The binder covers a patch of helix and loop on a rhodanese domain-containing protein from mosquitoes (Culicidae). Much of the patch is polar, with an exposed glutamine, several charged side chains and backbone groups available for hydrogen bonds. Prolines, an alanine and leucines supply small nonpolar surfaces between them.

The target sequence: MSIATYEEVLDLPNHPEKLLIDVRGVDEVASTGAIPTAINIPLPTVERALQLPADEFKAKYGRDKPTPETEVIFSCKLGGRAQTATNTALGLGFTNAKNYKGSWTEWAAKQGK

The starting binder, an antibody Fv: VH: QVQLQESGPGLVKPSETLSLTCTVSGFSLSRHILHWVRQAPGKGLEWLGVIYNSDDTRYNTPFTSRLTISVDTSKNQFSLKLSSVTAADTAVYYCARQLAQALDHWGQGTLVTVSS VL: EIVLTQSPDFQSVTPKEKVTITCRASQSVGSELHWYQQKPDQSPKLLIKHRSRLASGIPSRFSGSGSGTDFTLTINSLEAEDAATYYCQQNYSGGYTFGQGTKLEIK

Computed backbone of the complex, before any changes:
């Protein structure tokens, strides 16, 4: 439903209260690198990860578990998997979930061209 | 429609293993998080453990040496085994599904009495 | 380990009255505090999740509030069917913990 822009994602280092989750496979992220501040939670794992106790989430991913009010932004390669993850988070009660629809493809183009 | 049903023996002798099965329908075990919770007669709810996936379990600390939770996705069942039981393990045992952060569906519960 | 302490343990109440039950956590649980209702001889039923969000099918006379360590469950106009034991539960840290329960009886 809600879409995050390149400019919003670029600004994330200034917003430690927001969370960017890259839902690509581990090997995809290893191959390309990651958007700054992102944690990697592959799409098949996202539903379970968002339901972990807060201490287990932090131990596993190095960031505080998002609250229902946290602006959580999902990215992938092209935006499709990120939309699935966004819908999953909304169904779990994360009402401020957003899709960075441009995802890695847009990020890489704007950063390296 | 989500349903959970506990089954197993109602009477277990001290020092033996308590063994229960929860049969589920209306949702996929591979996608959902499942708990065992018990309630001793006249007492409150006590969380025993959770299985996040077929291989990923967490147990309440007092039970870590005695409790095993497992899942059989082909039969839509998950199981509890509690070894070396005593009278203190007499309780109603519930299986429950977690959706989001809360236990949104519970089985009917099954009373297990530990007695000589 | 987080300990949840409910108050009161027991309360005898009159229909139509407002009832407040409290749950205090030994350390912060953020917003990860949930409430369950258990009627006599029945399984627990999810009532409120994330401190204040009503579960599906729960009447609007139930509400929840609080954060951190101090939480309340409110029944604004008690009905006879609300006679039950109420439990709070956290899953913020140290696994999943329930409060000891608050039993409500109707006069």
């Amino acid at each position: 439903m809600s879409i995050a822009t390149y400019e919003e994602v670029l600004d994330l280092p200034n917003h430690p209260e927001k969370l960017l989750i890259d839902v690509r496979g581990v090997d995809e992220v290893a191959s390309t690198g990651a958007i700054p501040t992102a944690i990697n939670i592959p799409l098949p794992t996202v539903e379970r990860a968002l339901q972990l106790p807060a201490d287990e989430f932090k131990a596993k991913y190095g960031r505080d578990k998002p609250t229902p009010e946290t602006e959580v932004i999902f990215s992938c390669k092209l935006g499709g998997r990120a939309q699935t993850a966004t819908n999953t988070a909304l169904g779990l009660g994360f009402t401020n979930a957003k899709n960075y629809k441009g995802s890695w493809t847009e990020w890489a183009a704007k950063q390296g061209k | 429609q989500v349903q959970l049903q506990e089954s197993g023996p109602g009477l277990v002798k001290p020092s033996e293993t308590l063994s229960l099965t929860c049969t589920v329908s209306g949702f996929s075990l591979s996608r959902h998080i499942l708990h065992w919770v018990r309630q001793a007669p006249g007492k409150g709810l006590e969380w025993l453990g959770v299985i996040y996936n077929s291989d990923d379990t967490r147990y309440n600390t007092p039970f870590t040496s005695r409790l095993t939770i497992s899942v059989d996705t082909s039969k839509n069942q998950f199981s509890l085994k509690l070894s070396s039981v005593t009278a203190a393990d007499t309780a109603v045992y519930y299986c429950a599904r977690q959706l989001a952060q809360a236990l949104d569906h519970w089985g009917q519960g099954t009373l297990v009495t530990v007695s000589s | 380990e987080i300990v949840l302490t409910q108050s009161p343990d027991f309360q005898s109440v009159t229909p139509k009255e407002k009832v407040t039950i409290t749950c205090r956590a030994s350390q912060s649980v953020g917003s990860e505090l949930h409430w369950y209702q258990q009627k006599p001889d029945q399984s627990p039923k999810l009532l409120i999740k994330h401190r204040s969000r009503l579960a599906s099918g729960i009447p609007s006379r139930f509400s929840g509030s609080g954060s951190g360590t101090d939480f309340t469950l409110t029944i604004n106009s008690l009905e006879a069917e609300d006679a039950a034991t109420y439990y709070c539960q956290q899953n913020y840290s140290g696994g999943y913990t329930f409060g000891q329960g608050t039993k409500l009886e109707i006069k």

The structures and binding effects described here are all model predictions, and experiments could tell a different story. Numbering runs sequentially along each chain. Binder residues always carry VH or VL, and residues without a chain label belong to the target.

At the start, VH I33, VH Q98, VH A100 and VH Q101 gather around Q51, while VH Y52 lies against R48 and L52. VH R31 pairs with E47, and VH R58 with D55 and E56. The third VL loop follows P53 through D55, and the second reaches P68 and G93. Each variant is made from the best design so far, the incumbent, and its mutations are carried forward only if it takes over that role.

The first variant is VH N53D + VL E32F + VL N91S. All three original residues make only glancing contact: VH N53 with R48, VL E32 with K65, and VL N91 with P53 and A54. The combination is predicted to strengthen binding and becomes the incumbent. VH D53 forms a salt bridge with R48, VL F32 rests against A54 and K65, and VL S91 stays marginal. Charge pairing or the replacement of a glutamate by a neutral side chain could help, but the contributions cannot be separated here.

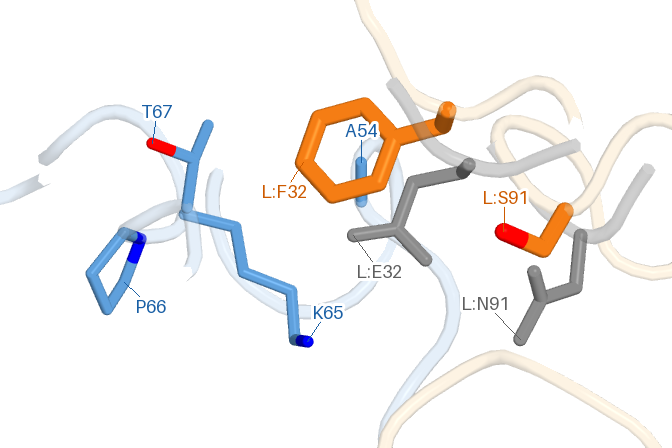
VL E32F + VL N91S near A54, K65, P66 and T67, with old side chains in gray, new ones in orange and target residues in blue. Each close-up shows one of several predicted models, with close polar atoms joined by dashes; the description keeps to bonds found in a majority of the models.

VH Q98L changes a glutamine in the third VH loop that hydrogen bonds to the backbone of Q51. Predicted binding is weaker. Leucine only grazes Q51, and VH A100 and VH Q101 lose their hydrogen bonds to that residue too, although the loop gains contact with L92. The glutamine's amide probably helps hold the loop in register, a job a hydrocarbon side chain cannot do in the same way.

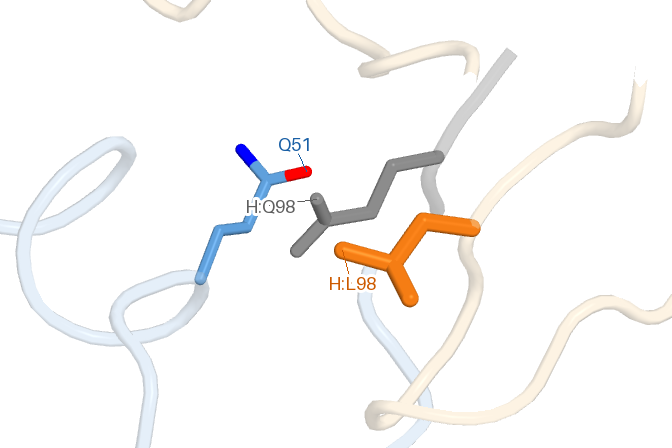
VH Q98L beside target Q51.

Next comes VH R58L + VL S91Y + VL S93T. VH R58 forms a salt bridge with E56, while VL S91 brushes P53 and A54, and VL S93 brushes P53 and D55. This variant is predicted to diminish binding sharply. No reliable bound arrangement emerges, so there are no new contacts to read. Losing the charge pair and forcing a large ring into a serine's space are both plausible causes.

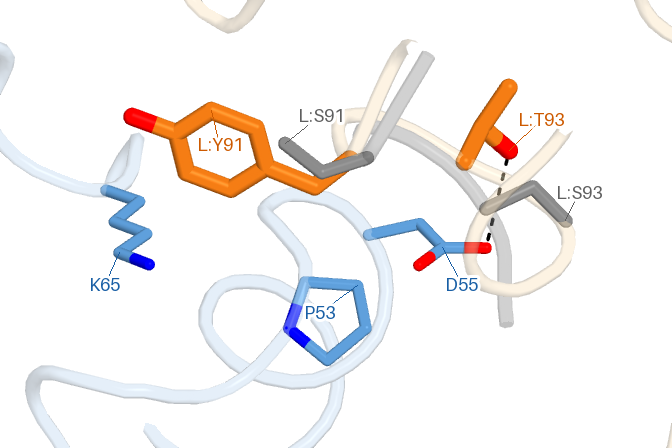
VL S91Y + VL S93T with target P53, D55 and K65.

In VL R53P + VL S93R, the outgoing arginine lies against P68 and hydrogen bonds to the G93 backbone, and the outgoing serine sits at the edge of P53 and D55. The pair is predicted to weaken binding. VL R93 leans on D55, but VL P53 makes no lasting contact, and the bridge from VH R31 to E47 disappears. Proline has neither arginine's reach nor its hydrogen bond donors, which may outweigh the polar contacts gained elsewhere.

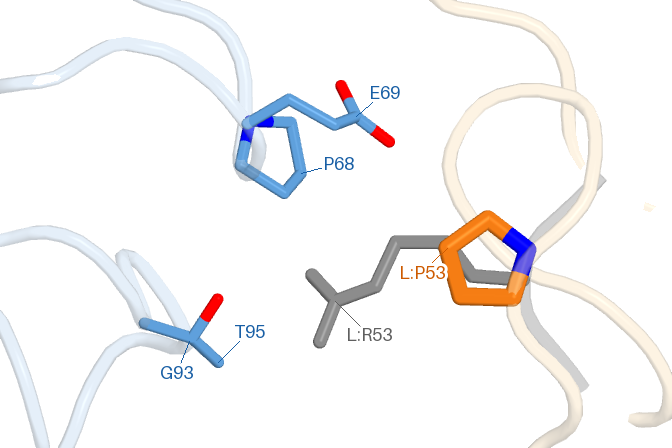
VL R53P with target P68, E69, G93 and T95.

VH A100G removes a methyl group from a residue that touches L92 and bonds to Q51 through its backbone. Predicted binding is stronger, making this the new incumbent. Glycine keeps the hydrogen bond and gives up the L92 contact, while VL F32 now also reaches T67. A smaller, more flexible residue may let the loop settle more comfortably against the target.

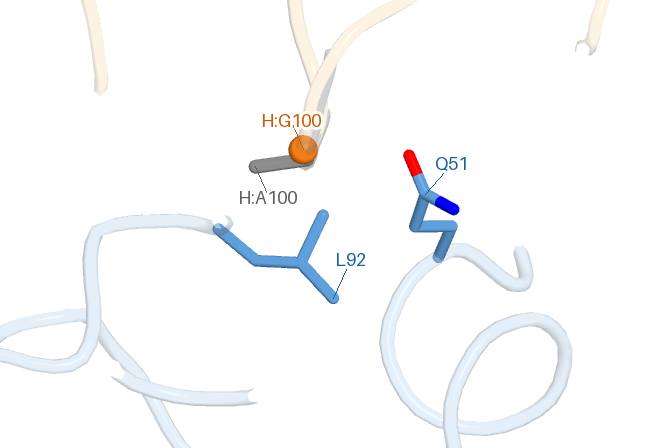
VH A100G near target Q51 and L92.

VL F32Y + VL Y92G + VL Y96H alters three aromatic residues. VL F32 covers A54, K65 and T67, VL Y92 lies along A54 and D55 with backbone hydrogen bonds to them, and VL Y96 rests on P53. Predicted binding is much weaker. VL Y32 adds hydrogen bonds to the K65 and P66 backbone, but VL G92 hardly meets the target and VL H96 has no stable contact. One likely contributor is the loss of the VL Y92 ring, which may also keep its backbone positioned for pairing.

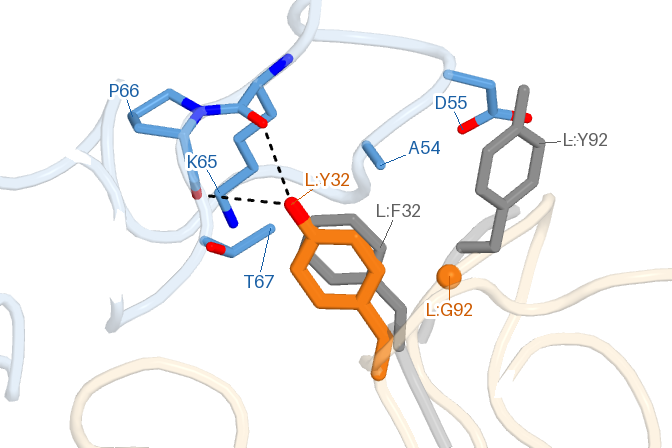
VL F32Y + VL Y92G with target A54, D55, K65, P66 and T67.

With VH G100A + VH Q101M + VL R53T, the contacts in play are the glycine's backbone bond to Q51, the glutamine's bonds to the Q51 and L52 backbone, and the arginine's contact with P68. Together the mutations are predicted to weaken binding greatly. VH A100 only skims L92, VH M101 lies against Q51, L52 and K65, and VL T53 hydrogen bonds to E69. Nonpolar contact seems a poor substitute for the hydrogen bonds lost from the VH loop.

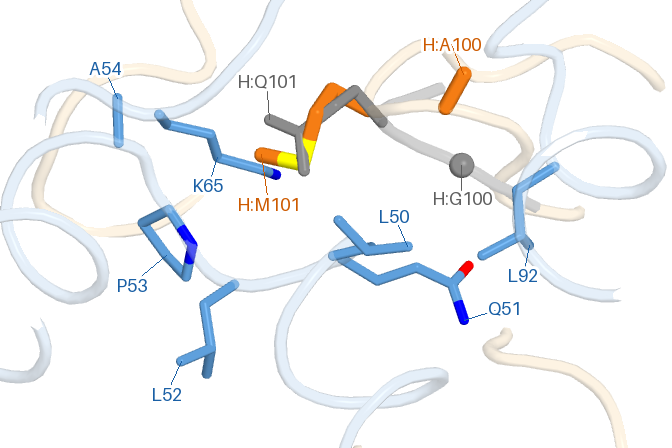
VH G100A + VH Q101M among target residues including Q51, L52, K65 and L92.

VH L99Y + VL Y96R replaces a leucine on the fringe of Q51 and L92 and the tyrosine resting on P53. The pair is predicted to boost binding and takes over as incumbent. VH Y99 lies against G91 and L92 and hydrogen bonds to the G91 backbone, whereas VL R96 only grazes Q51 and P53. Tyrosine's ring and hydroxyl suit a site that offers both a leucine and exposed backbone, though either mutation could contribute to the gain.

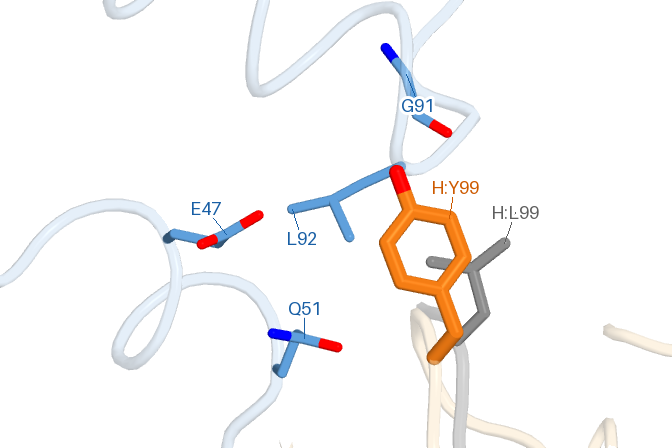
VH L99Y with target E47, Q51, G91 and L92.

VH S54D puts an acid in the second VH loop, where the serine has no consistent contact with the target. Predicted binding is weaker. The aspartate does form a salt bridge with R48, so the contacts do not explain the result. With VH D53 and VH D56 already nearby, another negative charge may cost more in repulsion and lost hydration than it returns.

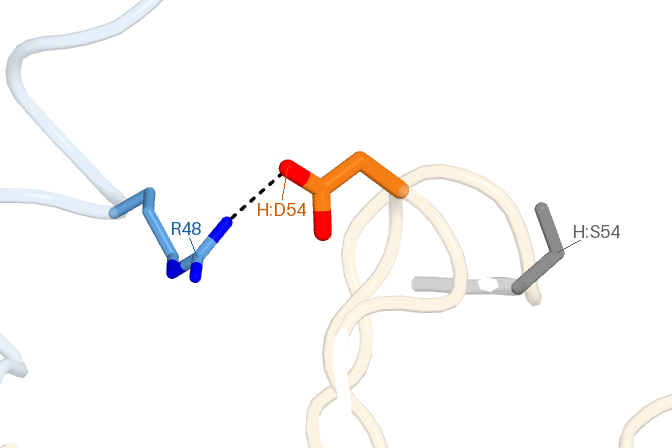
VH S54D beside target R48, with the old binder laid onto the new pose.

VH Q98R + VH Y99D changes adjacent residues, the glutamine bonded to the Q51 backbone and the tyrosine against G91 and L92. Predicted binding is far weaker, and the binder cannot be placed on the target with confidence. Two new charges probably fit poorly where neutral side chains met backbone and a leucine, but the share of each is unknown.

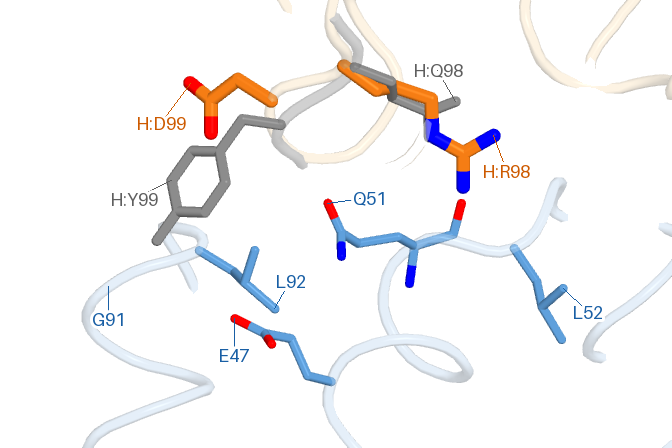
VH Q98R + VH Y99D laid onto the earlier design's pose, with target E47, Q51, L52, G91 and L92.

VL R96W brings a large ring to a position where arginine lightly touches Q51 and P53. The mutation is predicted to diminish binding. Tryptophan finds no stable contact, and the salt bridge between VH D53 and R48 is lost. Since this part of VL typically sits against VH, the bulk might disturb how the two chains meet the target.

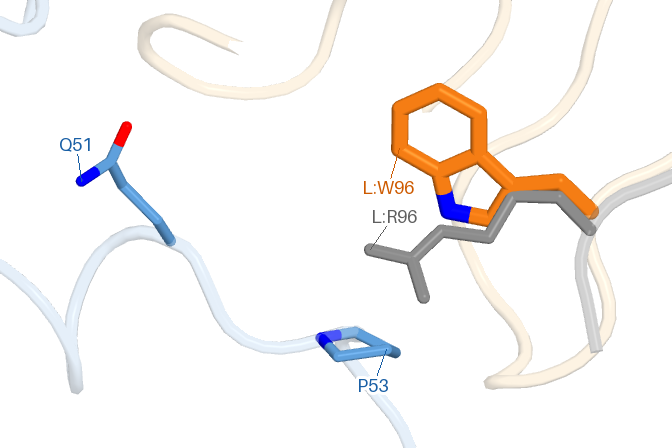
VL R96W near target Q51 and P53.

In VH Q101V + VL F32Y + VL R53T, the glutamine being replaced bonds to the Q51 and L52 backbone, the phenylalanine covers A54 and K65, and the arginine lies on P68. Predicted binding is weaker. VL Y32 keeps its contacts and adds a bond to the P66 backbone, and VL R51 pairs with E69. However, VH V101 merely brushes K65 and VL T53 loses steady contact, and those losses appear to dominate.

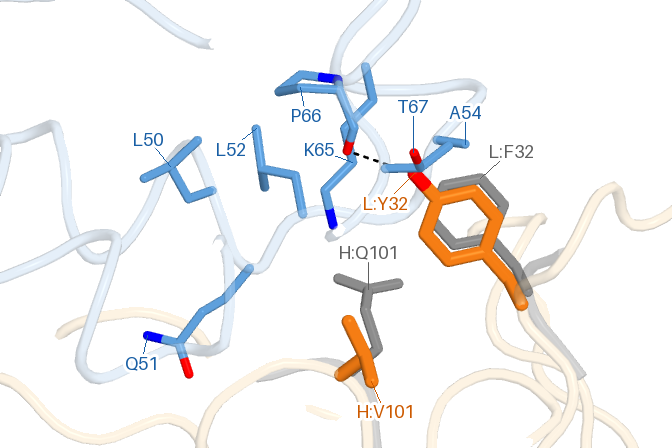
VH Q101V + VL F32Y among target residues including Q51, L52, A54, K65 and P66.

VH R58H + VL G94N acts on the target's acidic pair, where the arginine bridges to E56 and the glycine's backbone bonds to D55. The variant is predicted to weaken binding. VH H58 scarcely reaches E56, and VL N94 hydrogen bonds to E56 instead of D55. Histidine is shorter than arginine and mostly uncharged, and a neutral hydrogen bond may not make up for the missing salt bridge.

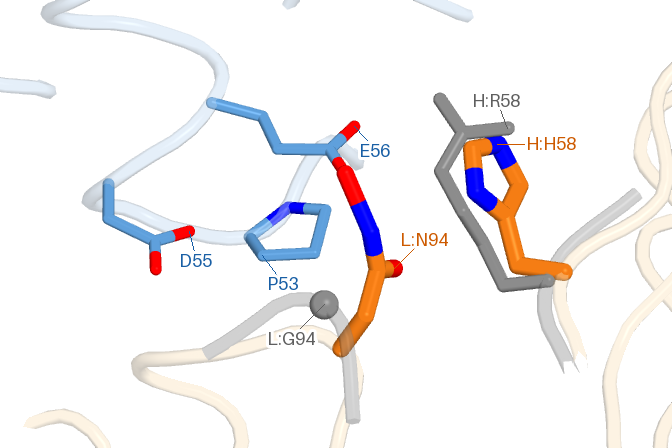
VH R58H + VL G94N with target P53, D55 and E56.

VH Q101D + VL G94S exchanges two hydrogen bonding residues, the glutamine facing the Q51 and L52 backbone and the glycine facing D55. Predicted binding is stronger, and both mutations join the incumbent. VH D101 forms a salt bridge with K65, while VL S94 sits loosely by P53, D55 and E56. Matching the lysine's charge plausibly repays the lost hydrogen bonds, although the aspartate is not tested alone.

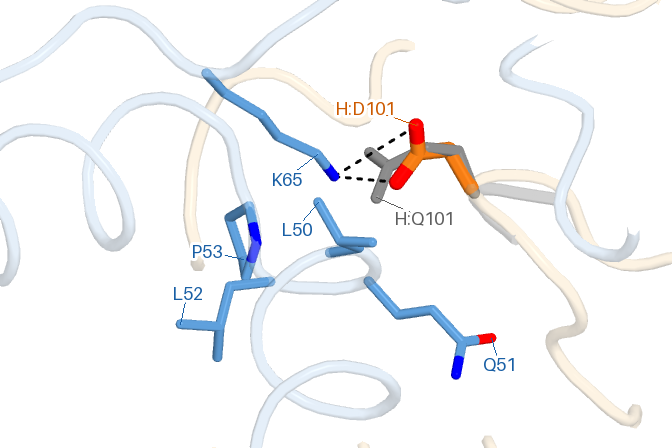
VH Q101D with target L50, Q51, L52, P53 and K65.

VL F32Q swaps the ring covering A54, K65 and T67 for a polar amide. Predicted binding is about the same, so the incumbent stays. Glutamine makes only light contact with A54 and K65, and VL R53 gains a hydrogen bond to the G93 backbone. Either that bond compensates or the ring contributes less than its contacts suggest.

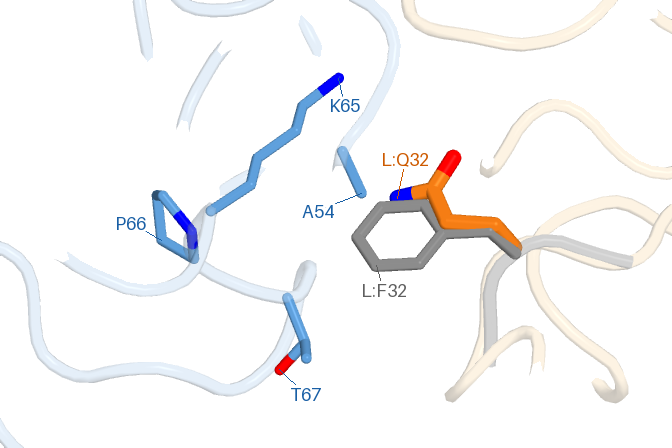
VL F32Q near target A54, K65, P66 and T67.

VH G100S + VH D101T replaces the glycine bonded to Q51 and the aspartate paired with K65. The two mutations are predicted to diminish binding. VH S100 keeps the Q51 bond and adds one to the L92 backbone, but VH T101 only skirts Q51 and K65. VL gains contacts too, so the lost salt bridge, the lost freedom of glycine, or both probably count for more than these additions.

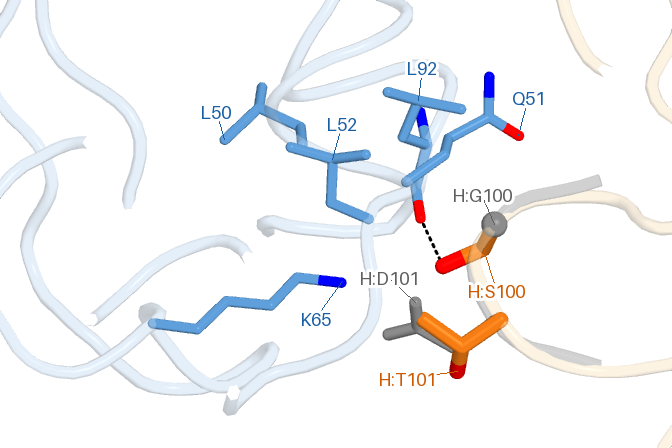
VH G100S + VH D101T with target L50, Q51, L52, K65 and L92.

VH D53G removes a side chain that forms a salt bridge with R48. Predicted binding is essentially unchanged, and the incumbent keeps its aspartate. Glycine hardly touches R48, which suggests that this bridge is worth little on balance, perhaps because it competes with water or because VH D56 can also serve the arginine.

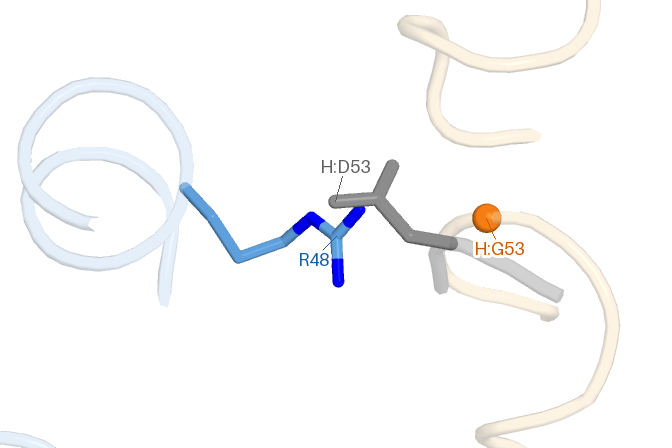
VH D53G beside target R48.

VL S93Y enlarges the serine at the edge of P53 and D55. It leaves predicted binding about level and is not kept. The tyrosine lies against D55, but a ring beside a charged, well hydrated side chain probably earns little.

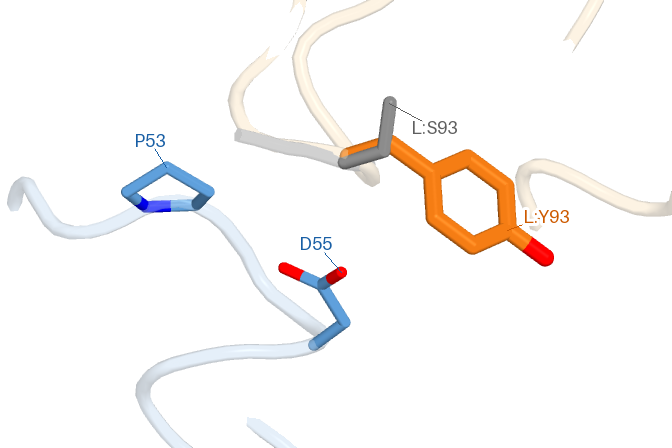
VL S93Y near target P53 and D55.

The best design overall is the incumbent established by VH Q101D + VL G94S. Relative to the start it carries VH N53D + VH L99Y + VH A100G + VH Q101D + VL E32F + VL N91S + VL G94S + VL Y96R. Its predicted binding is far stronger than the starting design's, and its interface is modelled with confidence.

The final sequence: VH: QVQLQESGPGLVKPSETLSLTCTVSGFSLSRHILHWVRQAPGKGLEWLGVIYDSDDTRYNTPFTSRLTISVDTSKNQFSLKLSSVTAADTAVYYCARQYGDALDHWGQGTLVTVSS VL: EIVLTQSPDFQSVTPKEKVTITCRASQSVGSFLHWYQQKPDQSPKLLIKHRSRLASGIPSRFSGSGSGTDFTLTINSLEAEDAATYYCQQSYSSGRTFGQGTKLEIK

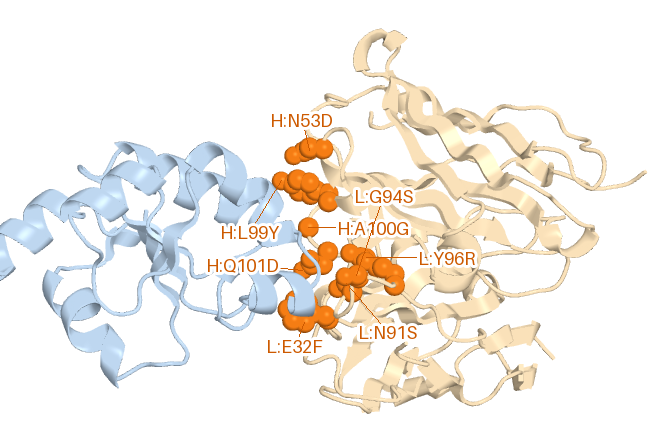
The whole final complex, with the target in pale blue, the binder in pale orange and side chains that differ from the start as orange spheres.

Against this target, the predictions favor a third VH loop that matches the polar groups around Q51 and K65. That means glutamine at VH 98 for the Q51 backbone and glycine at VH 100, each supported by a single mutation. Combined mutations also point to tyrosine at VH 99 against G91 and L92, aspartate at VH 101 opposite K65, arginine at VH 58 opposite E56, tyrosine at VL 92 along A54 and D55, and arginine at VL 53 over P68. There is more latitude at VL 32, VH 53 and VL 93, where quite different side chains fare about equally.

The predictions disfavor leucine at VH 98, an extra acid at VH 54 and tryptophan at VL 96. They also go against the variants that put a nonpolar side chain at VH 101 or shorten VH R58, VL R53 or VL Y92. An added contact is no guarantee of stronger predicted binding on this surface, especially when it comes at the expense of the hydrogen bonds and charge pairs already in place.